A phenylalanine, set on a helix amid strands and acid-rich loops, marked this site on the target, a DUF2283 domain-containing protein. The binder was a nanobody, numbered here sequentially rather than by an antibody scheme.

Target: MFIIRDVDYDDSYLVVDLALTGIEFKFVDGPEEDDELTVILNNKQLQRVVDVLEGRTTKSIGNYIPLPQISEREELDVCNLRSFEQHMLTLERAALGITFTPADKDLLVSFINHYLGR

Starting binder: QVQLVESGGSLVQPGGSLRLSCAASGRTRHLRYMGWFRQAPGKEREFVAAINARDGSTNYADSAKGRFTLSRDNTKNTVYLQMNSLKPDDTAVYYCAASASYRSLESPEDYNYWGQGTQVTVSS

This is the structural model for those sequences.
């Protein structure tokens, strides 16, 4: 388990932990637990997160990962903001997310890759 | 989750000016775009202007360029649309919209949150 704090809001954070199958991402805004949403990503979804964050896609923005386990319309938006040296994960419909540094991106990618056996 | 409230719509004469406001509340920290669309009777909603929440850059529809200015009050999550040199063709309901993704700037289908609209009427 580890925590990524938002670059702009110190009470916005992502909790990353192992689930029974997959990795659990808990998006939190503020101290209230009502402002949170947890998603569990499977291996295919996790590989796509890593591929985007490591720049293996043709676009730095507009990389959406469907989250049908949440709802038919929920998607994870994965962005690399090169001009700011920042990365984003956003639950598009829930409007919860995290903006983070390359150092935190490297930790997240390392955690996912160790889980995936890569 | 996100609530948007527009204000400032009114009746004005051609050549006049109006300032529209949109206040956002709720889960506003991760909004990527805020902007304005408009819908005249019997027409589809059309893009007017939008601002990128990260870098403050603005984009305008061709019909708005040079006449409308979009600005933002960062402390209150409020955007403003200053509309100058108004024409009868600008008559519409103006809707504030917001998105938590970088999908598309100009497509109404890519905005997740909408206000109730404010009527702008330009008539002599």
């Amino acid at each position: 388990m580890f925590i990524i704090r938002d670059v702009d809001y110190d009470d916005s954070y992502l909790v990353v932990d192992l689930a029974l199958t997959g990795i659990e991402f808990k998006f939190v805004d503020g101290p209230e637990e009502d402002d949170e949403l947890t998603v569990i990503l499977n291996n295919k979804q996790l590989q796509r997160v890593v591929d985007v964050l490591e720049g293996r896609t043709t676009k730095s923005i507009g990389n959406y990962i469907p989250l049908p386990q949440i709802s038919e319309r929920e998607e994870l938006d994965v962005c690399n903001l090169r001009s700011f040296e920042q990365h984003m994960l956003t639950l598009e419909r829930a409007a919860l997310g995290i903006t983070f540094t390359p150092a935190d991106k490297d930790l997240l990618v390392s955690f996912i890759n160790h889980y995936l056996g890569r | 989750q996100v609530q948007l409230v527009e204000s400032g719509g009114s009746l004005v004469q051609p050549g006049g000016s109006l300032r529209l406001s949109c206040a956002a509340s709720g889960r506003t920290r991760h909004l990527r775009y805020m902007g304005w669309f408009r819908q005249a009777p019997g027409k589809e909603r059309e893009f007017v202007a939008a601002i990128n929440a990260r870098d403050g850059s603005t984009n305008y529809a061709d019909s708005a360029k040079g006449r409308f200015t979009l600005s933002r009050d960062n402390t209150k999550n409020t955007v403003y649309l200053q509309m100058n040199s108004l024409k009868p063709d600008d008559t519409a309901v103006y809707y504030c919209a917001a998105s938590a993704s970088y999908r598309s700037l100009e497509s109404p289908e890519d905005y997740n949150y909408w206000g109730q609209g404010t009527q702008v009427t330009v008539s002599s």

All structures and binding outcomes were computed, not measured.

## Candidate 1

CDR3 received leucine in place of Ala100 and phenylalanine in place of Ser101. The alanine had touched target Glu92 and Ala95; the serine had lain against target Asp77 and hydrogen-bonded to Glu92. With these substitutions, the binder was predicted to grip the target far worse. Both new side chains kept the same neighbours, but the hydrogen bond vanished. Greasy bulk probably suited this acidic spot poorly.

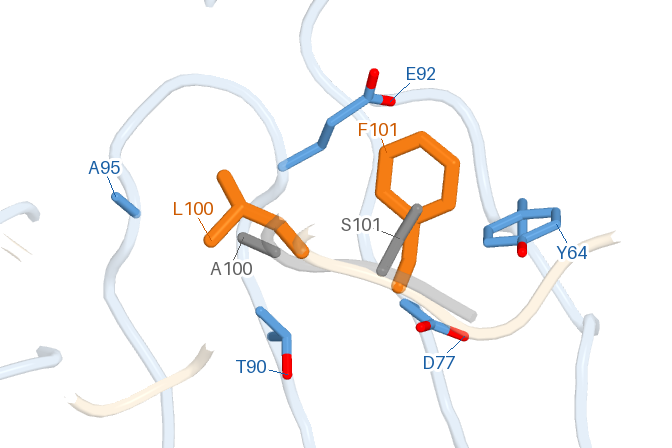
Leu100 and Phe101 near target Asp77, Glu92 and Ala95, with old side chains gray, new ones orange and target residues blue. Dashes in these pictures mark polar contacts in a single prediction; a bond that most other predictions lack is treated as absent in the text.

## Candidate 2

Threonine went in place of CDR3's Asn112, which had grazed target Glu92. Introducing it left predicted affinity about the same, and the starting design remained the running best. Threonine rested on target Arg93, apparently exchanging one marginal contact for another.

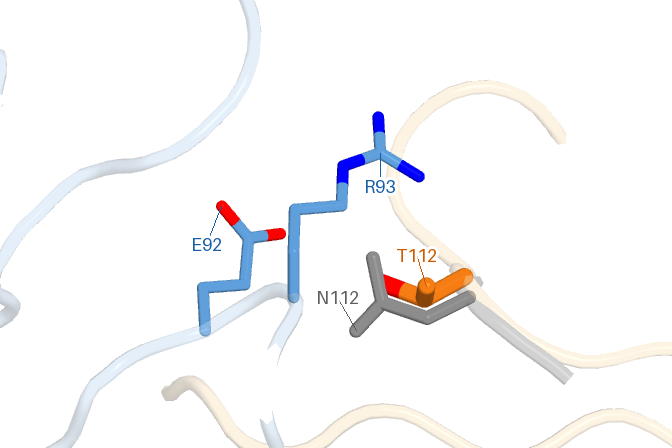
Threonine in place of Asn112, beside target Glu92 and Arg93.

## Candidate 3

This candidate carried asparagine in place of both Arg27 (CDR1) and Ser101, and valine in place of Tyr113 (CDR3). Arg27 and Tyr113 had hydrogen-bonded to the backbone of the target's Arg93–Ala94 loop and leaned on Ala95, while Ser101 bonded to Glu92. Together, the changes sharply decreased modelled affinity. Asn27 turned to target Asp29, Glu33 and Asp35, Asn101 formed no bond to Glu92, and Val113 lost steady contact. Releasing that loop was the likely cost.

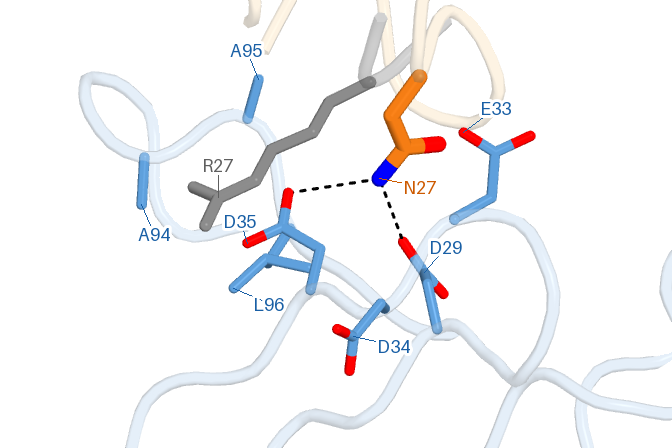
Asparagine in place of Arg27, with target Asp29, Glu33, Asp35 and Ala94.

## Candidate 4

CDR1 took arginine in place of His30 and lysine in place of Arg32. The histidine had hydrogen-bonded to target Asp29 and Gly97 along the Ala95–Gly97 strand; Arg32 had met target Met88 and Thr90. The predicted result was an improvement, and the pair entered the running best. Arg30 kept the strand contacts, formed salt bridges with target Asp6 and Asp29, and hydrogen-bonded to target Thr99. Lys32 retained its predecessor's partners. Arginine's reach and charge plausibly helped, though neither substitution was tried alone.

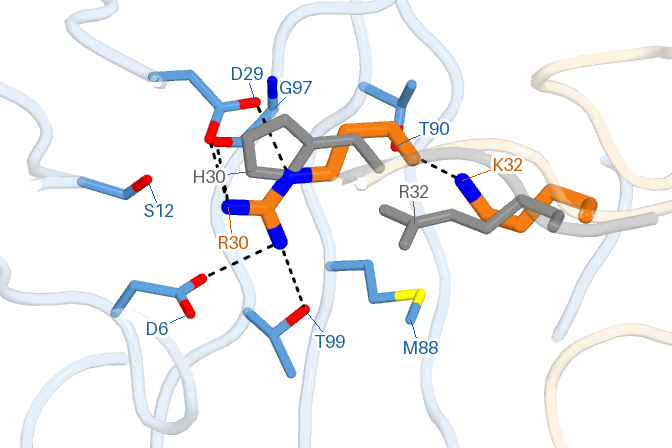
Arg30 and Lys32 among target Asp6, Asp29, Met88, Thr90 and Thr99.

## Candidate 5

Serine was put in place of CDR3's Tyr102, whose ring lay on target Ile61 and Cys79 while its backbone bonded to target Tyr64 and Asp77. Taken on its own, this appeared to disfavor predicted binding and was dropped. Serine hydrogen-bonded to Asp77 but abandoned the other partners, suggesting that a polar bond could not replace hydrophobic cover.

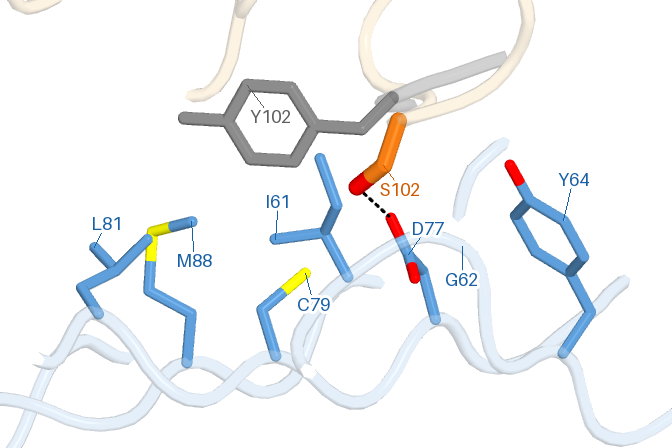
Serine in place of Tyr102, near target Ile61, Asp77 and Cys79.

## Candidate 6

In CDR2, lysine stood in place of Arg54, which had lain across target Leu81, Phe84 and Met88 and hydrogen-bonded to Gln86. It probably improved binding, by the prediction, and joined the running best. Lysine made the same contacts, so these did not explain the gain; its slimmer tip may have fitted the hydrophobic patch more easily.

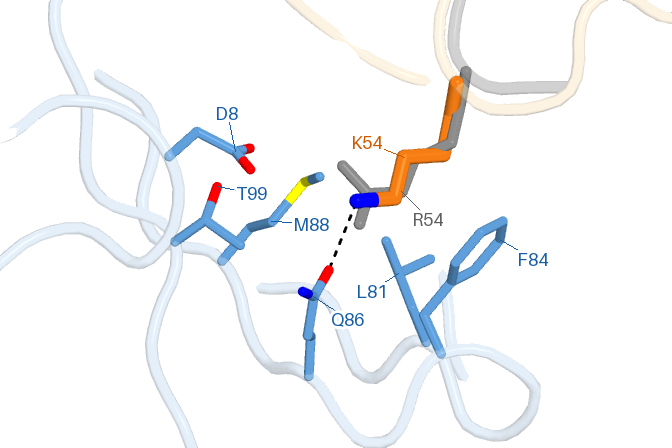
Lysine in place of Arg54, against target Leu81, Phe84, Gln86 and Met88.

## Candidate 7

The substitutions were valine in place of Ala53 (CDR2), threonine in place of Asn112 and tryptophan in place of Tyr113. Ala53 had no steady partner, Asn112 touched target Glu92, and Tyr113 bonded to the backbone of target Arg93. With them, the binder was expected to grip better, and all three were carried forward. Val53 made no lasting contact, Thr112 met Arg93, and Trp113 settled on target Ala95. Threonine alone had been neutral, making the broad indole a plausible but unproven contributor.

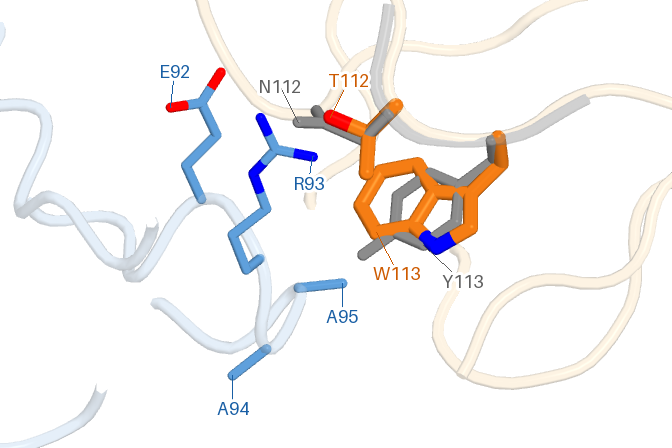
Thr112 and Trp113 beside the target's Glu92–Ala95 segment.

## Candidate 8

Alanine went in place of the binder's Ser99, a CDR3 residue without steady target contact. Introducing it lowered predicted affinity. Alanine merely brushed target Glu92, while binder Lys54 slipped off target Phe84 and Met88. The effect seemed indirect; the hydroxyl may have supported the loop's shape.

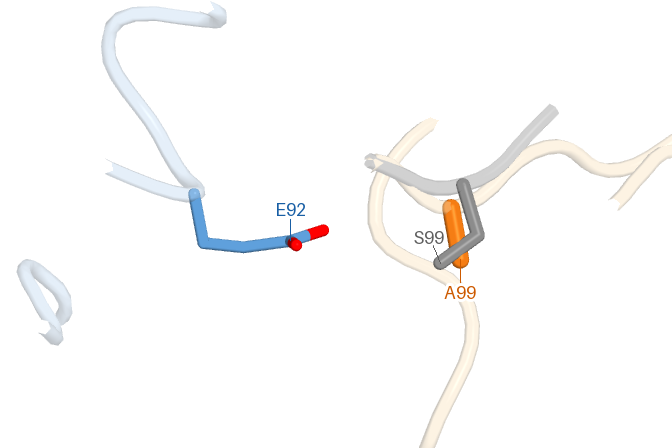
Alanine in place of Ser99, near target Glu92.

## Candidate 9

This candidate had leucine in place of Arg27, arginine in place of Lys54 and glycine in place of Asp55 (CDR2). Arg27 had bridged to target Asp35 and bonded to the backbone of Asp34 and Ala94; Lys54 covered the target's Phe84 patch, which Asp55 skimmed. These changes greatly decreased computed affinity. Leu27 and Gly55 found no steady partners, and Arg54 touched only target Tyr9 and Met88. Losing Arg27's polar anchorage probably compounded the reversal of a favorable substitution.

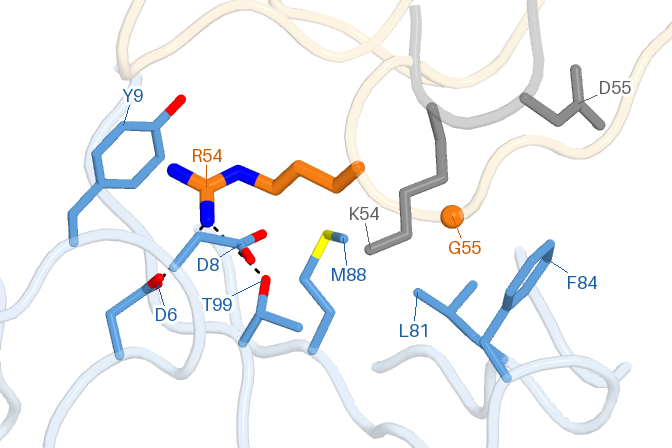
Arg54 and Gly55 near target Tyr9, Leu81, Phe84 and Met88.

## Candidate 10

CDR3 received arginine in place of Tyr102, the cover for target Ile61 and Cys79, and asparagine in place of Asp110, which had no steady contact. The prediction was a decline from the running best. Arg102 formed a salt bridge with target Asp77 but gave up Ile61 and the backbone bonds, apparently a poor trade. Asn110 stayed clear of the target.

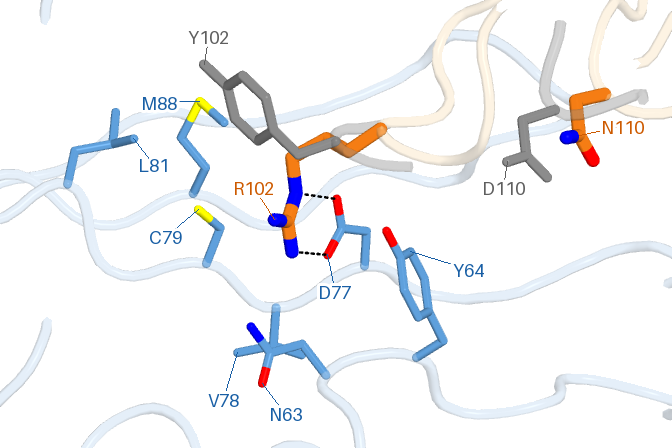
Arg102, introduced with Asn110, near target Tyr64, Asp77 and Cys79.

## Candidate 11

Asparagine went in place of Arg29 (CDR1), lysine in place of Arg103 (CDR3) and arginine in place of Thr112. Arg29 had engaged target Tyr9, Asp11 and Ser12; Arg103 had lain on target Tyr64 and bridged to Glu75 and Glu92; Thr112 touched target Arg93. Taken together, these appeared to disfavor modelled binding strongly. The pose shifted: Asn29 turned toward target Asp6, Lys103 held Glu75 but not Glu92, and Arg112 reached Arg93's backbone and Ala95. The lost salt bridges may have mattered, but the movement obscured individual effects.

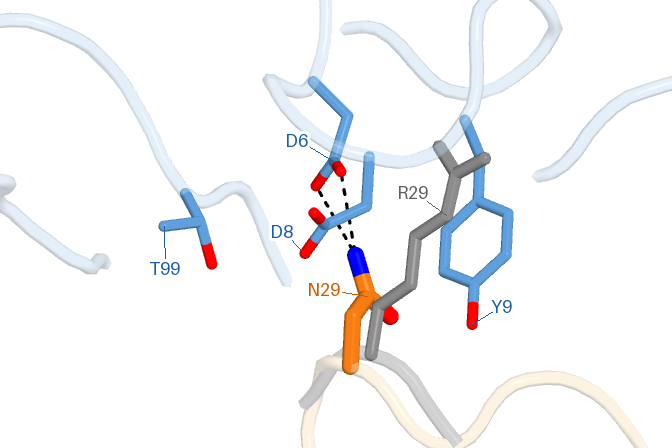
Asparagine in place of Arg29 near target Asp6, Asp8 and Tyr9, with the old binder laid onto the new pose.

## Candidate 12

Arginine in place of Tyr102, whose ring covered target Ile61 and Cys79, was now tried alone. It probably impaired binding severely, according to the model. The salt bridge to target Asp77 returned, again at the expense of Ile61 and the backbone bonds, suggesting that fit outweighed charge here. The contacts did not explain why the version with Asn110 had suffered less.

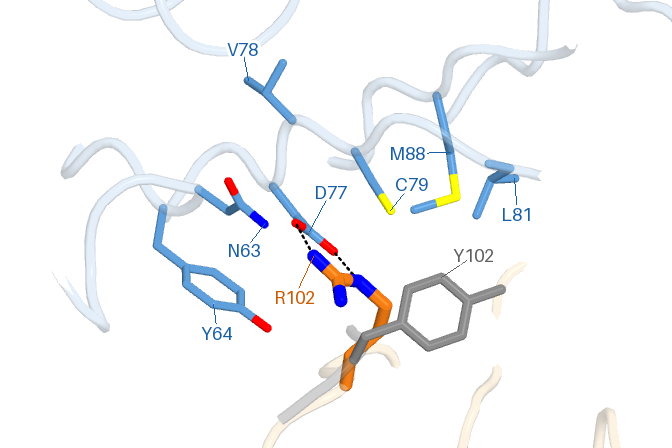
Arginine in place of Tyr102, with target Tyr64, Asp77 and Cys79.

## Candidate 13

CDR3 took aspartate in place of Ser101 and phenylalanine in place of both Tyr102 and Trp113. The old residues had, respectively, hydrogen-bonded to target Glu92, covered Ile61 and Cys79, and rested on Ala95. So altered, the binder was predicted to grip worse. Both phenylalanines preserved the packing, although position 102 lost its backbone bonds. Asp101 brought negative charge close to Glu92, a likely source of repulsion.

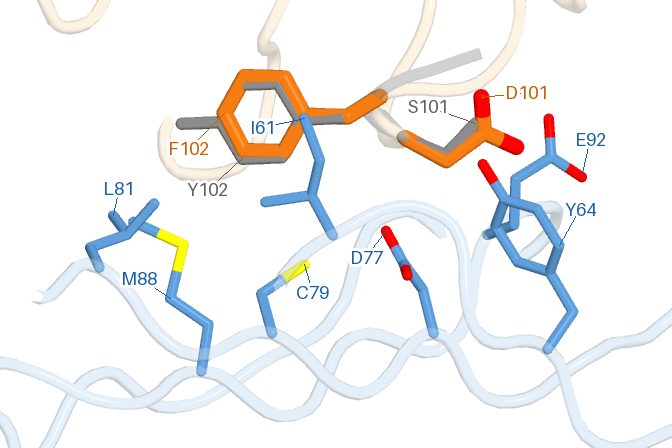
Asp101 and Phe102 among target Ile61, Asp77, Cys79 and Glu92.

## Candidate 14

Threonine stood in place of Arg29, and aspartate in place of both Ser101 and Arg103. These residues had engaged target Asp11, Glu75 and Glu92, among others. Introducing the set lowered predicted affinity steeply. No reliable binding arrangement emerged, so new contacts could not be assigned. Removing positive charge and adding negative charge presumably clashed with this acidic surface.

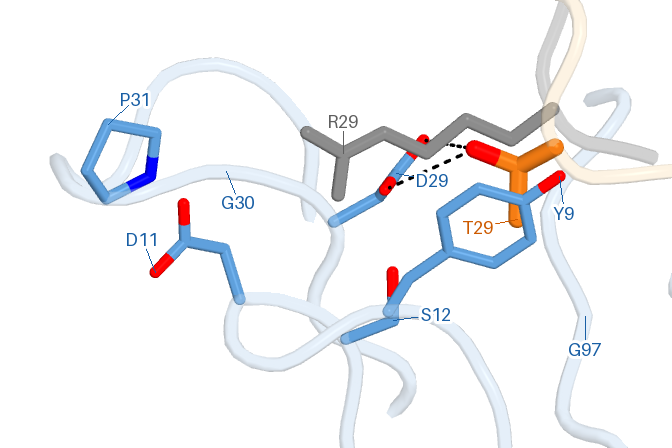
Threonine in place of Arg29, with target Tyr9, Asp11 and Ser12.

## Candidate 15

Glycine went in place of CDR2's Ser57, which had no steady partner. The change did not appreciably alter computed affinity and was not retained. Glycine also stayed out of contact, consistent with a position outside the interface.

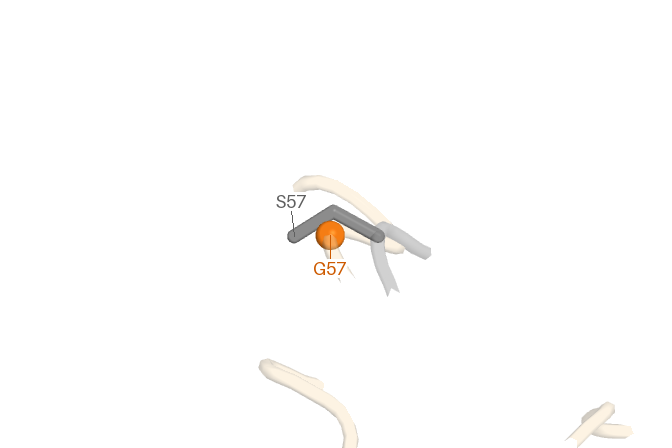
Glycine in place of Ser57, with no target residue close enough to draw.

## Candidate 16

This candidate carried phenylalanine in place of Lys54 and alanine in place of Tyr102, residues that had covered the target's Phe84 and Ile61–Cys79 patches respectively. The forecast was a large decline from the running best. Phe54 kept target Leu81 and Met88 but lost Phe84 and the Gln86 bond; Ala102 lost Cys79 and the Tyr64 bond. Thinner coverage of both patches was the probable reason.

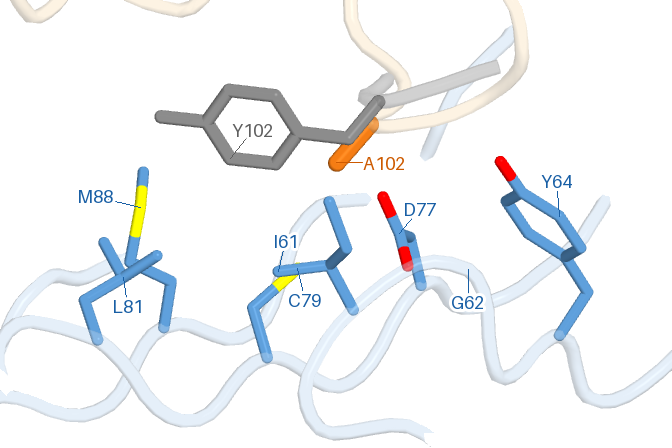
Alanine in place of Tyr102, near target Ile61, Tyr64 and Cys79.

## Candidate 17

CDR3 received tyrosine in place of Ser101 and leucine in place of Arg103. Both old residues had bonded to target Glu92, and the arginine also to Glu75 and Tyr64. As a pair, the substitutions appeared to disfavor predicted binding heavily. The new side chains leaned on Tyr64, but the polar bonds disappeared, probably leaving the glutamates poorly compensated.

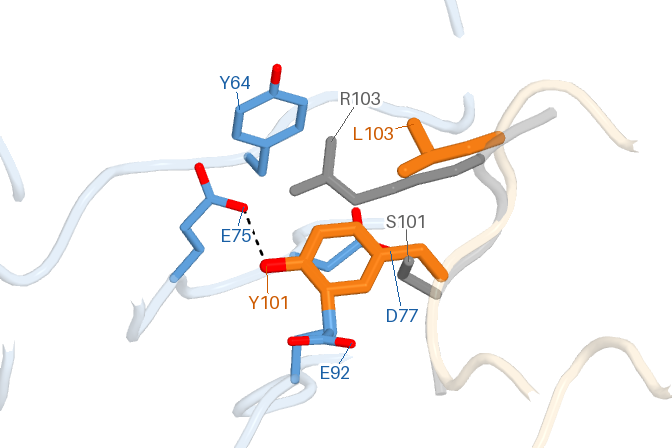
Tyr101 and Leu103 among target Tyr64, Glu75, Asp77 and Glu92.

## What the target wants

Candidate 7 was the overall best, with a confidently modelled interface and far better predicted binding than the start. It carried Arg30, Lys32, Val53, Lys54, Thr112 and Trp113.

Final binder: QVQLVESGGSLVQPGGSLRLSCAASGRTRRLKYMGWFRQAPGKEREFVAAINVKDGSTNYADSAKGRFTLSRDNTKNTVYLQMNSLKPDDTAVYYCAASASYRSLESPEDYTWWGQGTQVTVSS

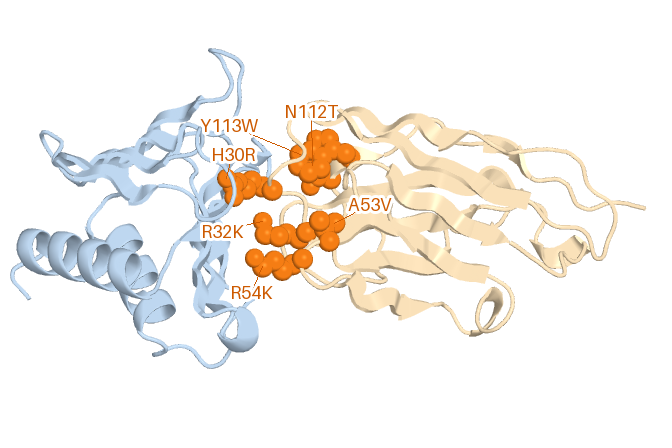
The final complex, with the target pale blue, the binder pale orange and side chains differing from the start as orange spheres.

The predictions favored long, positive side chains facing the target's acids: binder Arg27 at Asp35, Arg29 at Asp11, Arg30 at Asp6 and Asp29, and Arg103 at Glu75 and Glu92. Small, polar Ser101 suited target Glu92. These preferences all came from combined substitutions, as did the support for Lys32 at target Thr90 and Trp113 on target Ala95.

Single substitutions gave clearer predictions: lysine over arginine at binder position 54, against the target's Phe84 patch; tyrosine over serine or arginine at 102, on target Ile61 and Cys79; and serine over alanine at 99. The predictions argued against acidic or bulky residues at 101, removing the arginines that faced target acids, and trading the ring at 102 for a new polar bond.